Student: The target is the quinol monooxygenase YgiN from Solirubrobacter.

Target sequence: MAYDPPVPESVLAITRIHGLAGRRDELRALMQATERAVAQEAGCRTYRFAAMLDDPDEYVHVQEWADEAAWVAHQRSTAFRDYQQALFDLLARPSDMEVHRGATRSRPEPSGLPDPRALD

Starting antibody Fv, with heavy (HC) and light (LC) chains each numbered sequentially: VH: QVQLKESGPGLVQPSQTLSLTCTVSGFSLTNLGINWVRQATGRGLEWMGGVWSEEYTSYNSALKSRLTITRDTSKSQVFLKMHSLQSEDTATYYCARFGPSDEKSKKSGHAWGQGTTVTVSS VL: DIQMTQSPASLSASLGETVTIECRASEDIFLMLAWYQQKPGKSPQLLIYNAEFLQTGVPSRFSGSGSGTQYSLKINSLQSEDVASYFCQHFFTAPHTFGGGTKLELK

Co-folded model of the target and the binder:
Amino acid sequence: MAYDPPVPESVLAITRIHGLAGRRDELRALMQATERAVAQEAGCRTYRFAAMLDDPDEYVHVQEWADEAAWVAHQRSTAFRDYQQALFDLLARPSDMEVHRGATRSRPEPSGLPDPRALD
Amino acid sequence: QVQLKESGPGLVQPSQTLSLTCTVSGFSLTNLGINWVRQATGRGLEWMGGVWSEEYTSYNSALKSRLTITRDTSKSQVFLKMHSLQSEDTATYYCARFGPSDEKSKKSGHAWGQGTTVTVSS
Amino acid sequence: DIQMTQSPASLSASLGETVTIECRASEDIFLMLAWYQQKPGKSPQLLIYNAEFLQTGVPSRFSGSGSGTQYSLKINSLQSEDVASYFCQHFFTAPHTFGGGTKLELK
């Protein structure tokens, strides 16, 4: 009986980021540049920053990777290292991350209309 | 060059309050976190807590009830106050910054003070 | 809190030997790990950051590796100046706890 290898599991990481109010434009420019650079990395499914509605200096960072290996490669990448070093001086406090592995992903059709699936 | 220097009393009596100062030079405190770490003789390192920008402070839960870390950015100083000292609080106390380090971040890397030894003796 | 377990607690080795020190986290720390060297009476000195990158000025005989919950510091071709205590520390979530240390001695 042939052995079936395990299916690689995706990684979803959600990070809360608190920036300095006086450095907002600089932090947002860094975040945008990082989104563009990381989108080119193998296995990157989502890498997006969003500001909170009630605090323009609080952000949620959502990243999704095809598997653990892709995420580890990202953690070792020049893009991440450059982001991490620039970010350090722009934070009001340490960031808070949670990581989810093996989540099932579903993409329902929007609002009753057939839709070709769009990628993020 | 980033430099940190601890100062304070070398000898304190039990039940008294410890007050230590970390003087920072070579970078601005307003955007950077400073941590306190202690080491009893022949023992490991214990993270005590840290103060980041503004009013964000985080503490080791074992010390939180008697520990306060504050700062004065205009003087480039970070302070540690710890109440109700006991003999097991005898240690070398370090202030440190823990930042990402490489050649590009010459001002924001790891830095440790030389440490100040505090003896709690009756 | 994330606990860091370091092994061995002490280690004796000969000059020229290759030694490995292990560090295990109670949960994933995502490569957010540093290694320190501490000589008696001195403050810790950073050797390795982000699990595998050498701090400027650290000899290339030191290397770091690992991922997830398991990390290693390796010293190739042990020199007499490498006699020290070694500590790991994580930087994922506060508190940024340290391993218990490894005292390295010459035989």
């Amino acid at each position: 009986m042939a052995y079936d290898p395990p299916v690689p599991e995706s990684v979803l990481a959600i990070t809360r980021i608190h920036g300095l109010a006086g450095r907002r434009d600089e932090l947002r420019a860094l975040m945008q540049a990082t989104e563009r650079a990381v989108a080119q990395e193998a296995g990157c499914r989502t890498y997006r920053f969003a500001a909170m509605l009630d605090d323009p200096d609080e952000y949620v960072h959502v990243q999704e990777w095809a598997d653990e290996a892709a995420w580890v490669a990202h953690q070792r990448s020049t893009a991440f290292r450059d982001y991490q070093q620039a970010l350090f001086d722009l934070l009001a406090r340490p960031s808070d991350m949670e990581v989810h592995r093996g989540a099932t992903r579903s993409r329902p059709e929007p609002s009753g209309l057939p839709d070709p699936r769009a990628l993020d | 060059q980033v430099q940190l220097k601890e100062s304070g009393p070398g000898l304190v009596q039990p039940s008294q309050t410890l007050s230590l100062t970390c003087t920072v030079s070579g970078f601005s405190l307003t955007n950077l976190g400073i941590n306190w770490v202690r080491q009893a003789t022949g023992r490991g390192l214990e993270w005590m807590g840290g103060v980041w920008s503004e009013e964000y402070t985080s503490y080791n839960s074992a010390l939180k009830s008697r520990l306060t870390i504050t700062r004065d950015t205009s003087k480039s100083q970070v302070f540690l106050k710890m109440h109700s000292l006991q003999s097991e609080d005898t240690a070398t106390y370090y202030c440190a910054r823990f930042g990402p380090s490489d050649e590009k971040s010459k001002k924001s890397g790891h830095a440790w003070g030389q440490g100040t030894t505090v003896t709690v003796s009756s | 809190d994330i606990q860091m377990t370091q092994s061995p607690a002490s280690l004796s080795a000969s000059l020229g030997e290759t030694v490995t020190i292990e560090c295990r986290a109670s949960e994933d720390i995502f490569l957010m790990l540093a290694w320190y060297q501490q000589k008696p009476g001195k403050s810790p000195q950073l050797l390795i950051y982000n699990a595998e990158f050498l701090q400027t000025g650290v000899p290339s005989r030191f290397s770091g590796s690992g991922s997830g919950t398991q990390y290693s510091l390796k010293i190739n071709s042990l020199q007499s100046e490498d006699v020290a205590s070694y500590f790991c520390q994580h930087f994922f979530t506060a508190p940024h706890t340290f391993g218990g240390g490894t005292k390295l001695e010459l035989k």

All structures and binding outcomes here are computer predictions, not measurements.

Does LC F92W improve binding to the target?

Tutor: No, it's predicted to be roughly neutral. LC Phe92, in CDR-L3, rests against target Met97. The larger tryptophan keeps that contact and also reaches target Val99, but the extra reach brings no clear benefit. The starting design remains our template.

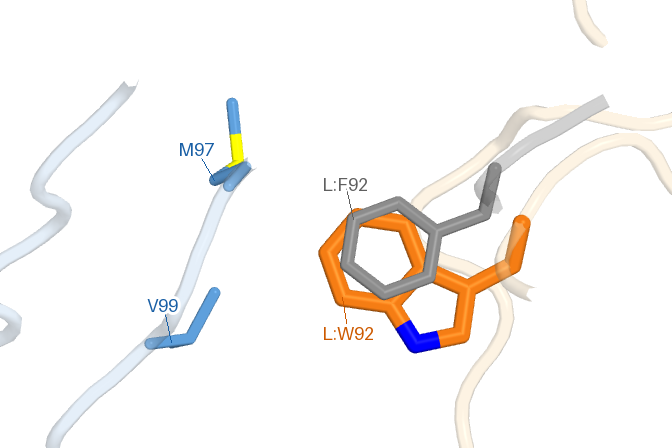
LC F92W beside target Met97 and Val99, with the old side chain gray, the new one orange and target residues blue. Dashes in these pictures mark polar contacts in a single prediction; the text follows the consensus of the predictions, so the two can differ.

Student: Would HC D102E tighten or loosen the grip on the target?

Tutor: Neither, the model suggests. HC Asp102, in CDR-H3, lies against target Arg81, while the longer glutamate finds no stable partner. That contact seems dispensable, and the template stays.

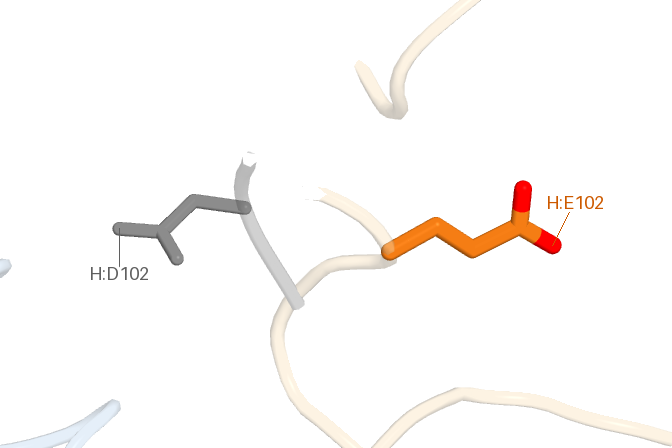
HC D102E, with the old binder overlaid on the new pose and no target residue close enough to draw.

Student: Is HC W52M/LC F53E tolerated without loss of affinity?

Tutor: Yes, with predicted affinity about unchanged. In CDR-H2, HC Trp52 covers target Arg93 and Pro94, and the flexible methionine adds target Leu91 and Ala92. In CDR-L2, glutamate keeps LC Phe53's contact with target Arg81 and adds a salt bridge. The new contacts may only compensate for the lost rings, so neither mutation is kept.

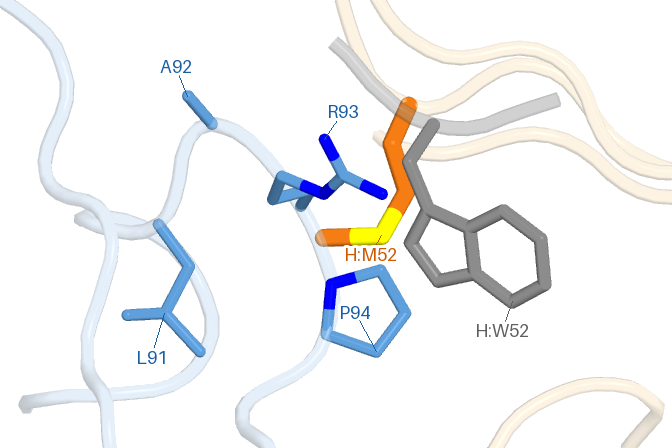
HC W52M beside target Leu91, Ala92, Arg93 and Pro94.

Student: Does HC R97E weaken the interaction?

Tutor: No, the modelled interaction is essentially unaffected. HC Arg97, in CDR-H3, leans on target Phe88, and glutamate loses that contact. Meanwhile, HC Lys107 meets target Asp89 and LC Tyr49 hydrogen-bonds to target Gln85, perhaps making up the difference. The template keeps arginine.

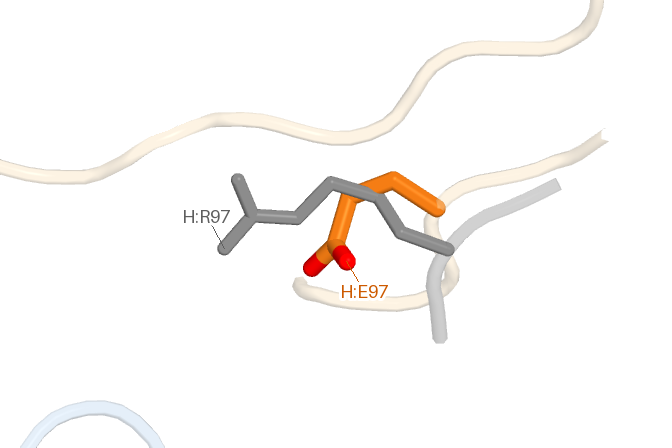
HC R97E, with the old binder overlaid on the new pose and no target residue within drawing range.

Student: Does HC N31Y/E103Y improve binding?

Tutor: Yes, it's predicted to. At HC 31, in CDR-H1, tyrosine touches target Leu20 as asparagine did, but offers a broader nonpolar face. In CDR-H3, HC Glu103 has no lasting contact, whereas tyrosine lies against target Arg81 and hydrogen-bonds to target Asp82. Removing a negative charge near that aspartate may also help. We can't divide the credit, and both mutations enter the template.

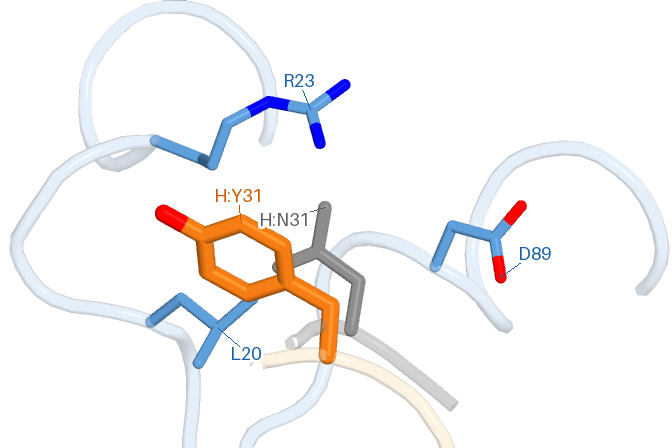
HC N31Y with target Leu20, Arg23 and Asp89.

Student: Would HC S53P tighten or loosen the grip?

Tutor: Tighten it, by prediction. HC Ser53, in CDR-H2, touches target Ala92 and makes a backbone hydrogen bond with it. Proline gives up that bond but nestles against both Ala92 and target Leu20. Nearby, HC Tyr31 gains target Arg23 and HC Glu54 gains Ala92, though HC Arg97 loses a salt bridge it had formed with target Asp89. A rigid, nonpolar ring plausibly suits this small hydrophobic patch. Proline joins the template.

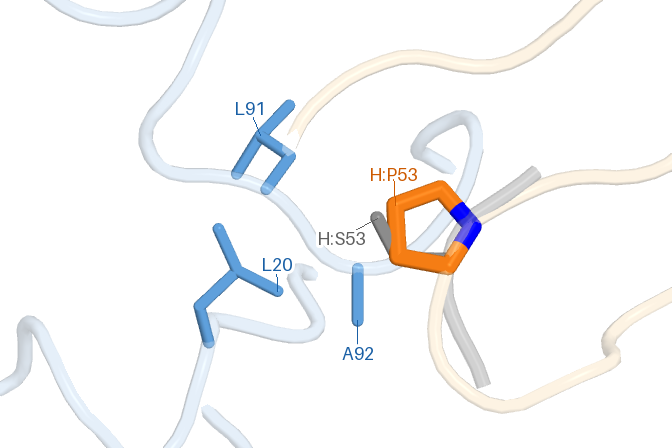
HC S53P beside target Leu20, Leu91 and Ala92.

Student: Is HC Y103P/LC F30Y tolerated without loss of affinity?

Tutor: No, predicted affinity falls. Proline at HC 103 loses the tyrosine's contacts with target Arg81 and Asp82. In CDR-L1, LC Phe30 sits against target Trp71, Val99 and Arg101; tyrosine keeps the first two and hydrogen-bonds to the third. The loss at HC 103 looks the likelier cause, though this candidate alone can't separate them. We keep neither.

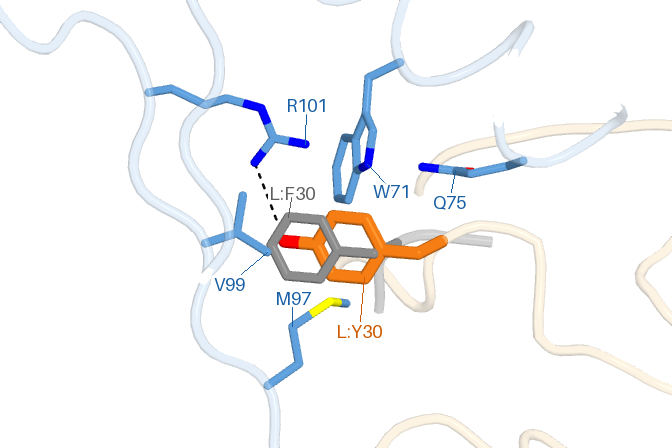
LC F30Y among target Trp71, Gln75, Met97, Val99 and Arg101.

Student: Does LC E52H weaken the interaction?

Tutor: Yes, the predicted interaction is far weaker. LC Glu52, in CDR-L2, forms a salt bridge with target Arg76. Histidine still touches the arginine but has no negative charge to pair with it. Other contacts go too, including a hydrogen bond from LC Tyr49 to target Arg81. The salt bridge probably anchors this side of the interface, and glutamate stays.

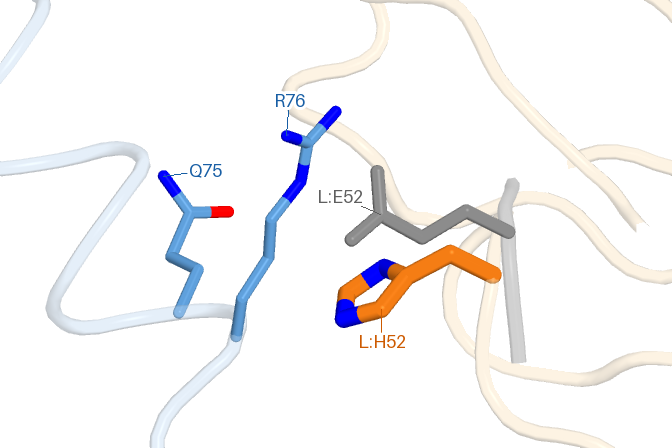
LC E52H near target Gln75 and Arg76.

Student: Does HC Y31R improve binding?

Tutor: No, it comes out roughly neutral in the model. HC Tyr31 lies against target Leu20 and Arg23. Arginine trades that packing for a salt bridge with target Asp89, while bringing its positive charge close to Arg23. The gain and the costs may cancel. The template retains tyrosine.

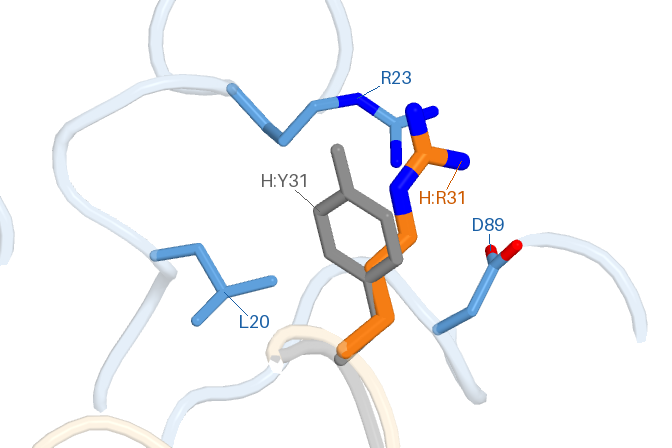
HC Y31R with target Leu20, Arg23 and Asp89.

Student: Would LC F30Y alone tighten or loosen the grip?

Tutor: Neither is expected. The ring still sits on target Trp71 and Val99, and the residue now hydrogen-bonds to target Arg101 and, through a backbone atom, to target Gln75. Either aromatic seems to serve, so phenylalanine stays. This also points to HC Y103P as the cause of the earlier pair's decline.

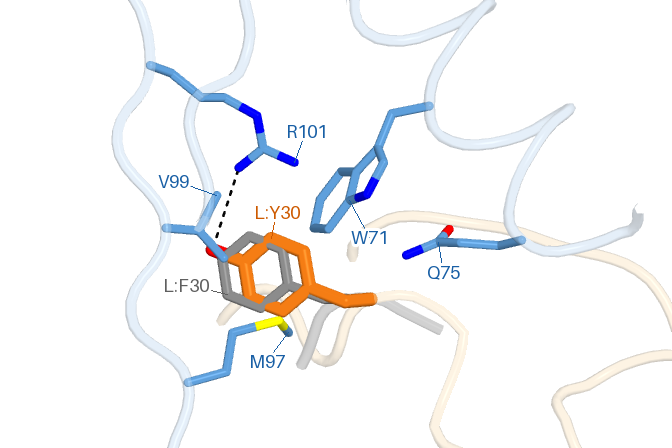
LC F30Y as a single mutation, with target Trp71, Gln75, Met97, Val99 and Arg101.

Student: Is HC P100H/LC L31T tolerated without loss of affinity?

Tutor: No, the predicted loss is large. HC Pro100, in CDR-H3, fits against target Gln84 and Phe88, whereas histidine only grazes Phe88. LC Leu31, in CDR-L1, contacts target Val72 and Gln75, whereas the shorter threonine hardly reaches Gln75. The binder shifts on the target, and HC Tyr31, Leu32 and Glu54 each lose a contact. Both mutations replace nonpolar packing with a more polar side chain, so either could be responsible. The template is unchanged.

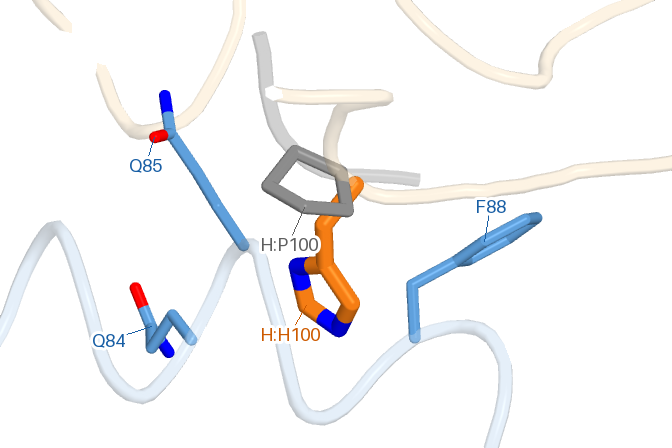
HC P100H near target Gln84, Gln85 and Phe88.

Student: Does HC K106D/LC F91L weaken the interaction?

Tutor: No, the computed interaction is essentially unaffected. Neither HC 106, in CDR-H3, nor LC 91, in CDR-L3, holds a steady target contact before or after. That may be why even a charge reversal passes. Neither mutation is carried forward.

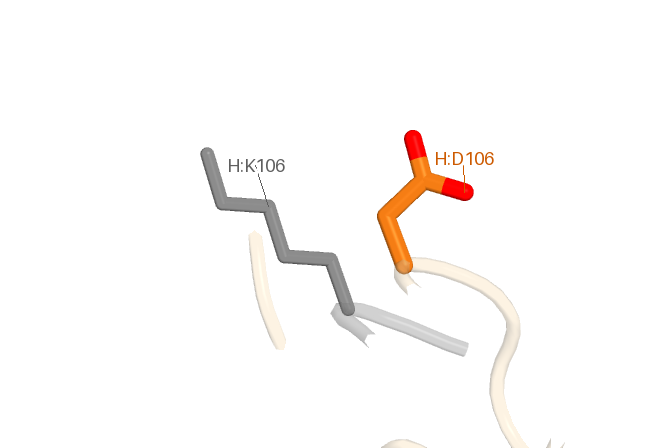
HC K106D, with no target residue near enough to show.

Student: Does HC K104N improve binding?

Tutor: Yes, predicted binding improves. HC Lys104, in CDR-H3, has a salt bridge with target Asp82, and asparagine makes a hydrogen bond there instead. That exchange alone doesn't explain the gain. The shorter, neutral residue may let the loop settle better: HC Tyr103 now packs against Asp82, and HC Pro100 and Lys106 meet target Gln85, although HC Asp102 leaves it. Asparagine goes into the template.

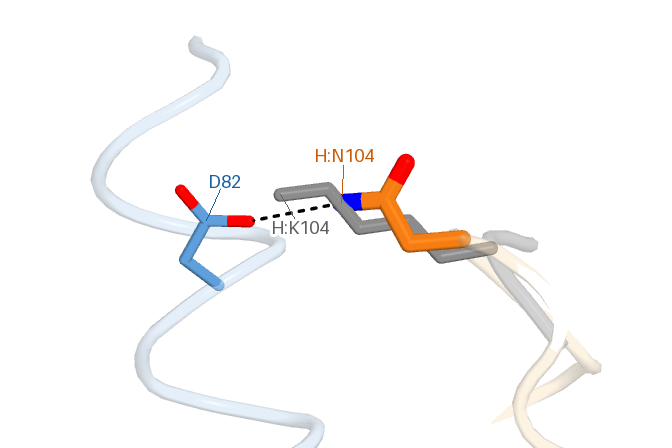
HC K104N beside target Asp82.

Student: Would HC G99L/LC E52H tighten or loosen the grip?

Tutor: Loosen it greatly, the model predicts. In CDR-H3, HC Gly99 just brushes target Phe88, and leucine makes fuller contact. However, HC Arg97 loses Phe88, and HC Tyr103 moves from target Arg81 and Asp82 to Asp89. LC His52 again lacks the salt bridge to target Arg76. That mutation was very costly alone and could account for this drop, leaving the leucine's own effect unclear. Both are dropped.

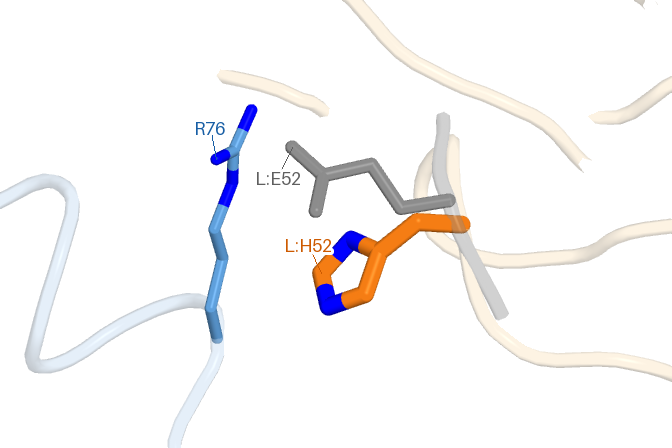
LC E52H, from the candidate also carrying HC G99L, beside target Arg76.

Student: Which design comes out best overall?

Tutor: The template with HC N31Y/S53P/E103Y/K104N and the original LC. It is predicted to bind far better than the start, with a confidently modelled interface.

Final sequence: VH: QVQLKESGPGLVQPSQTLSLTCTVSGFSLTYLGINWVRQATGRGLEWMGGVWPEEYTSYNSALKSRLTITRDTSKSQVFLKMHSLQSEDTATYYCARFGPSDYNSKKSGHAWGQGTTVTVSS VL: DIQMTQSPASLSASLGETVTIECRASEDIFLMLAWYQQKPGKSPQLLIYNAEFLQTGVPSRFSGSGSGTQYSLKINSLQSEDVASYFCQHFFTAPHTFGGGTKLELK

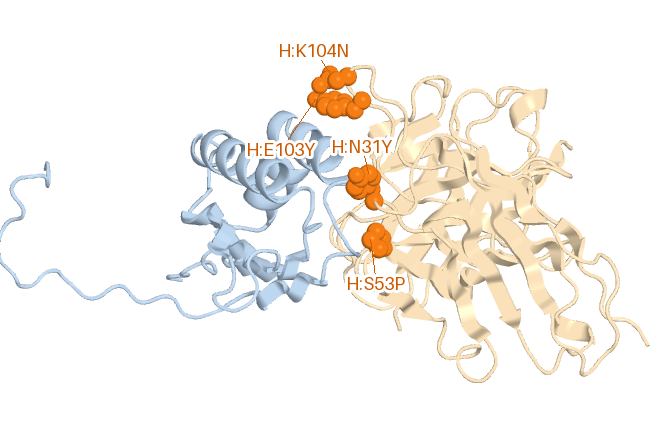
The final complex, with the target pale blue, the binder pale orange and the mutated side chains as orange spheres.

Student: So what does this target want from a binder?

Tutor: The predictions favor a negative charge at LC 52 facing target Arg76, and a rigid, nonpolar proline at HC 53 against target Leu20 and Ala92. Around target Arg81 and Asp82, they favor tyrosine at HC 103 and a short, neutral hydrogen-bonding residue at HC 104. They also support keeping HC Pro100 on target Phe88 and LC Leu31 on target Gln75, though those were only changed together.

There is latitude elsewhere. Tyrosine or arginine serves at HC 31, and phenylalanine or tyrosine at LC 30, over target Trp71 and Val99.

Avoid histidine at LC 52, proline at HC 103, and making HC 100 and LC 31 more polar together. Extra contacts alone are a poor guide: several new salt bridges and hydrogen bonds leave predicted binding about where it was.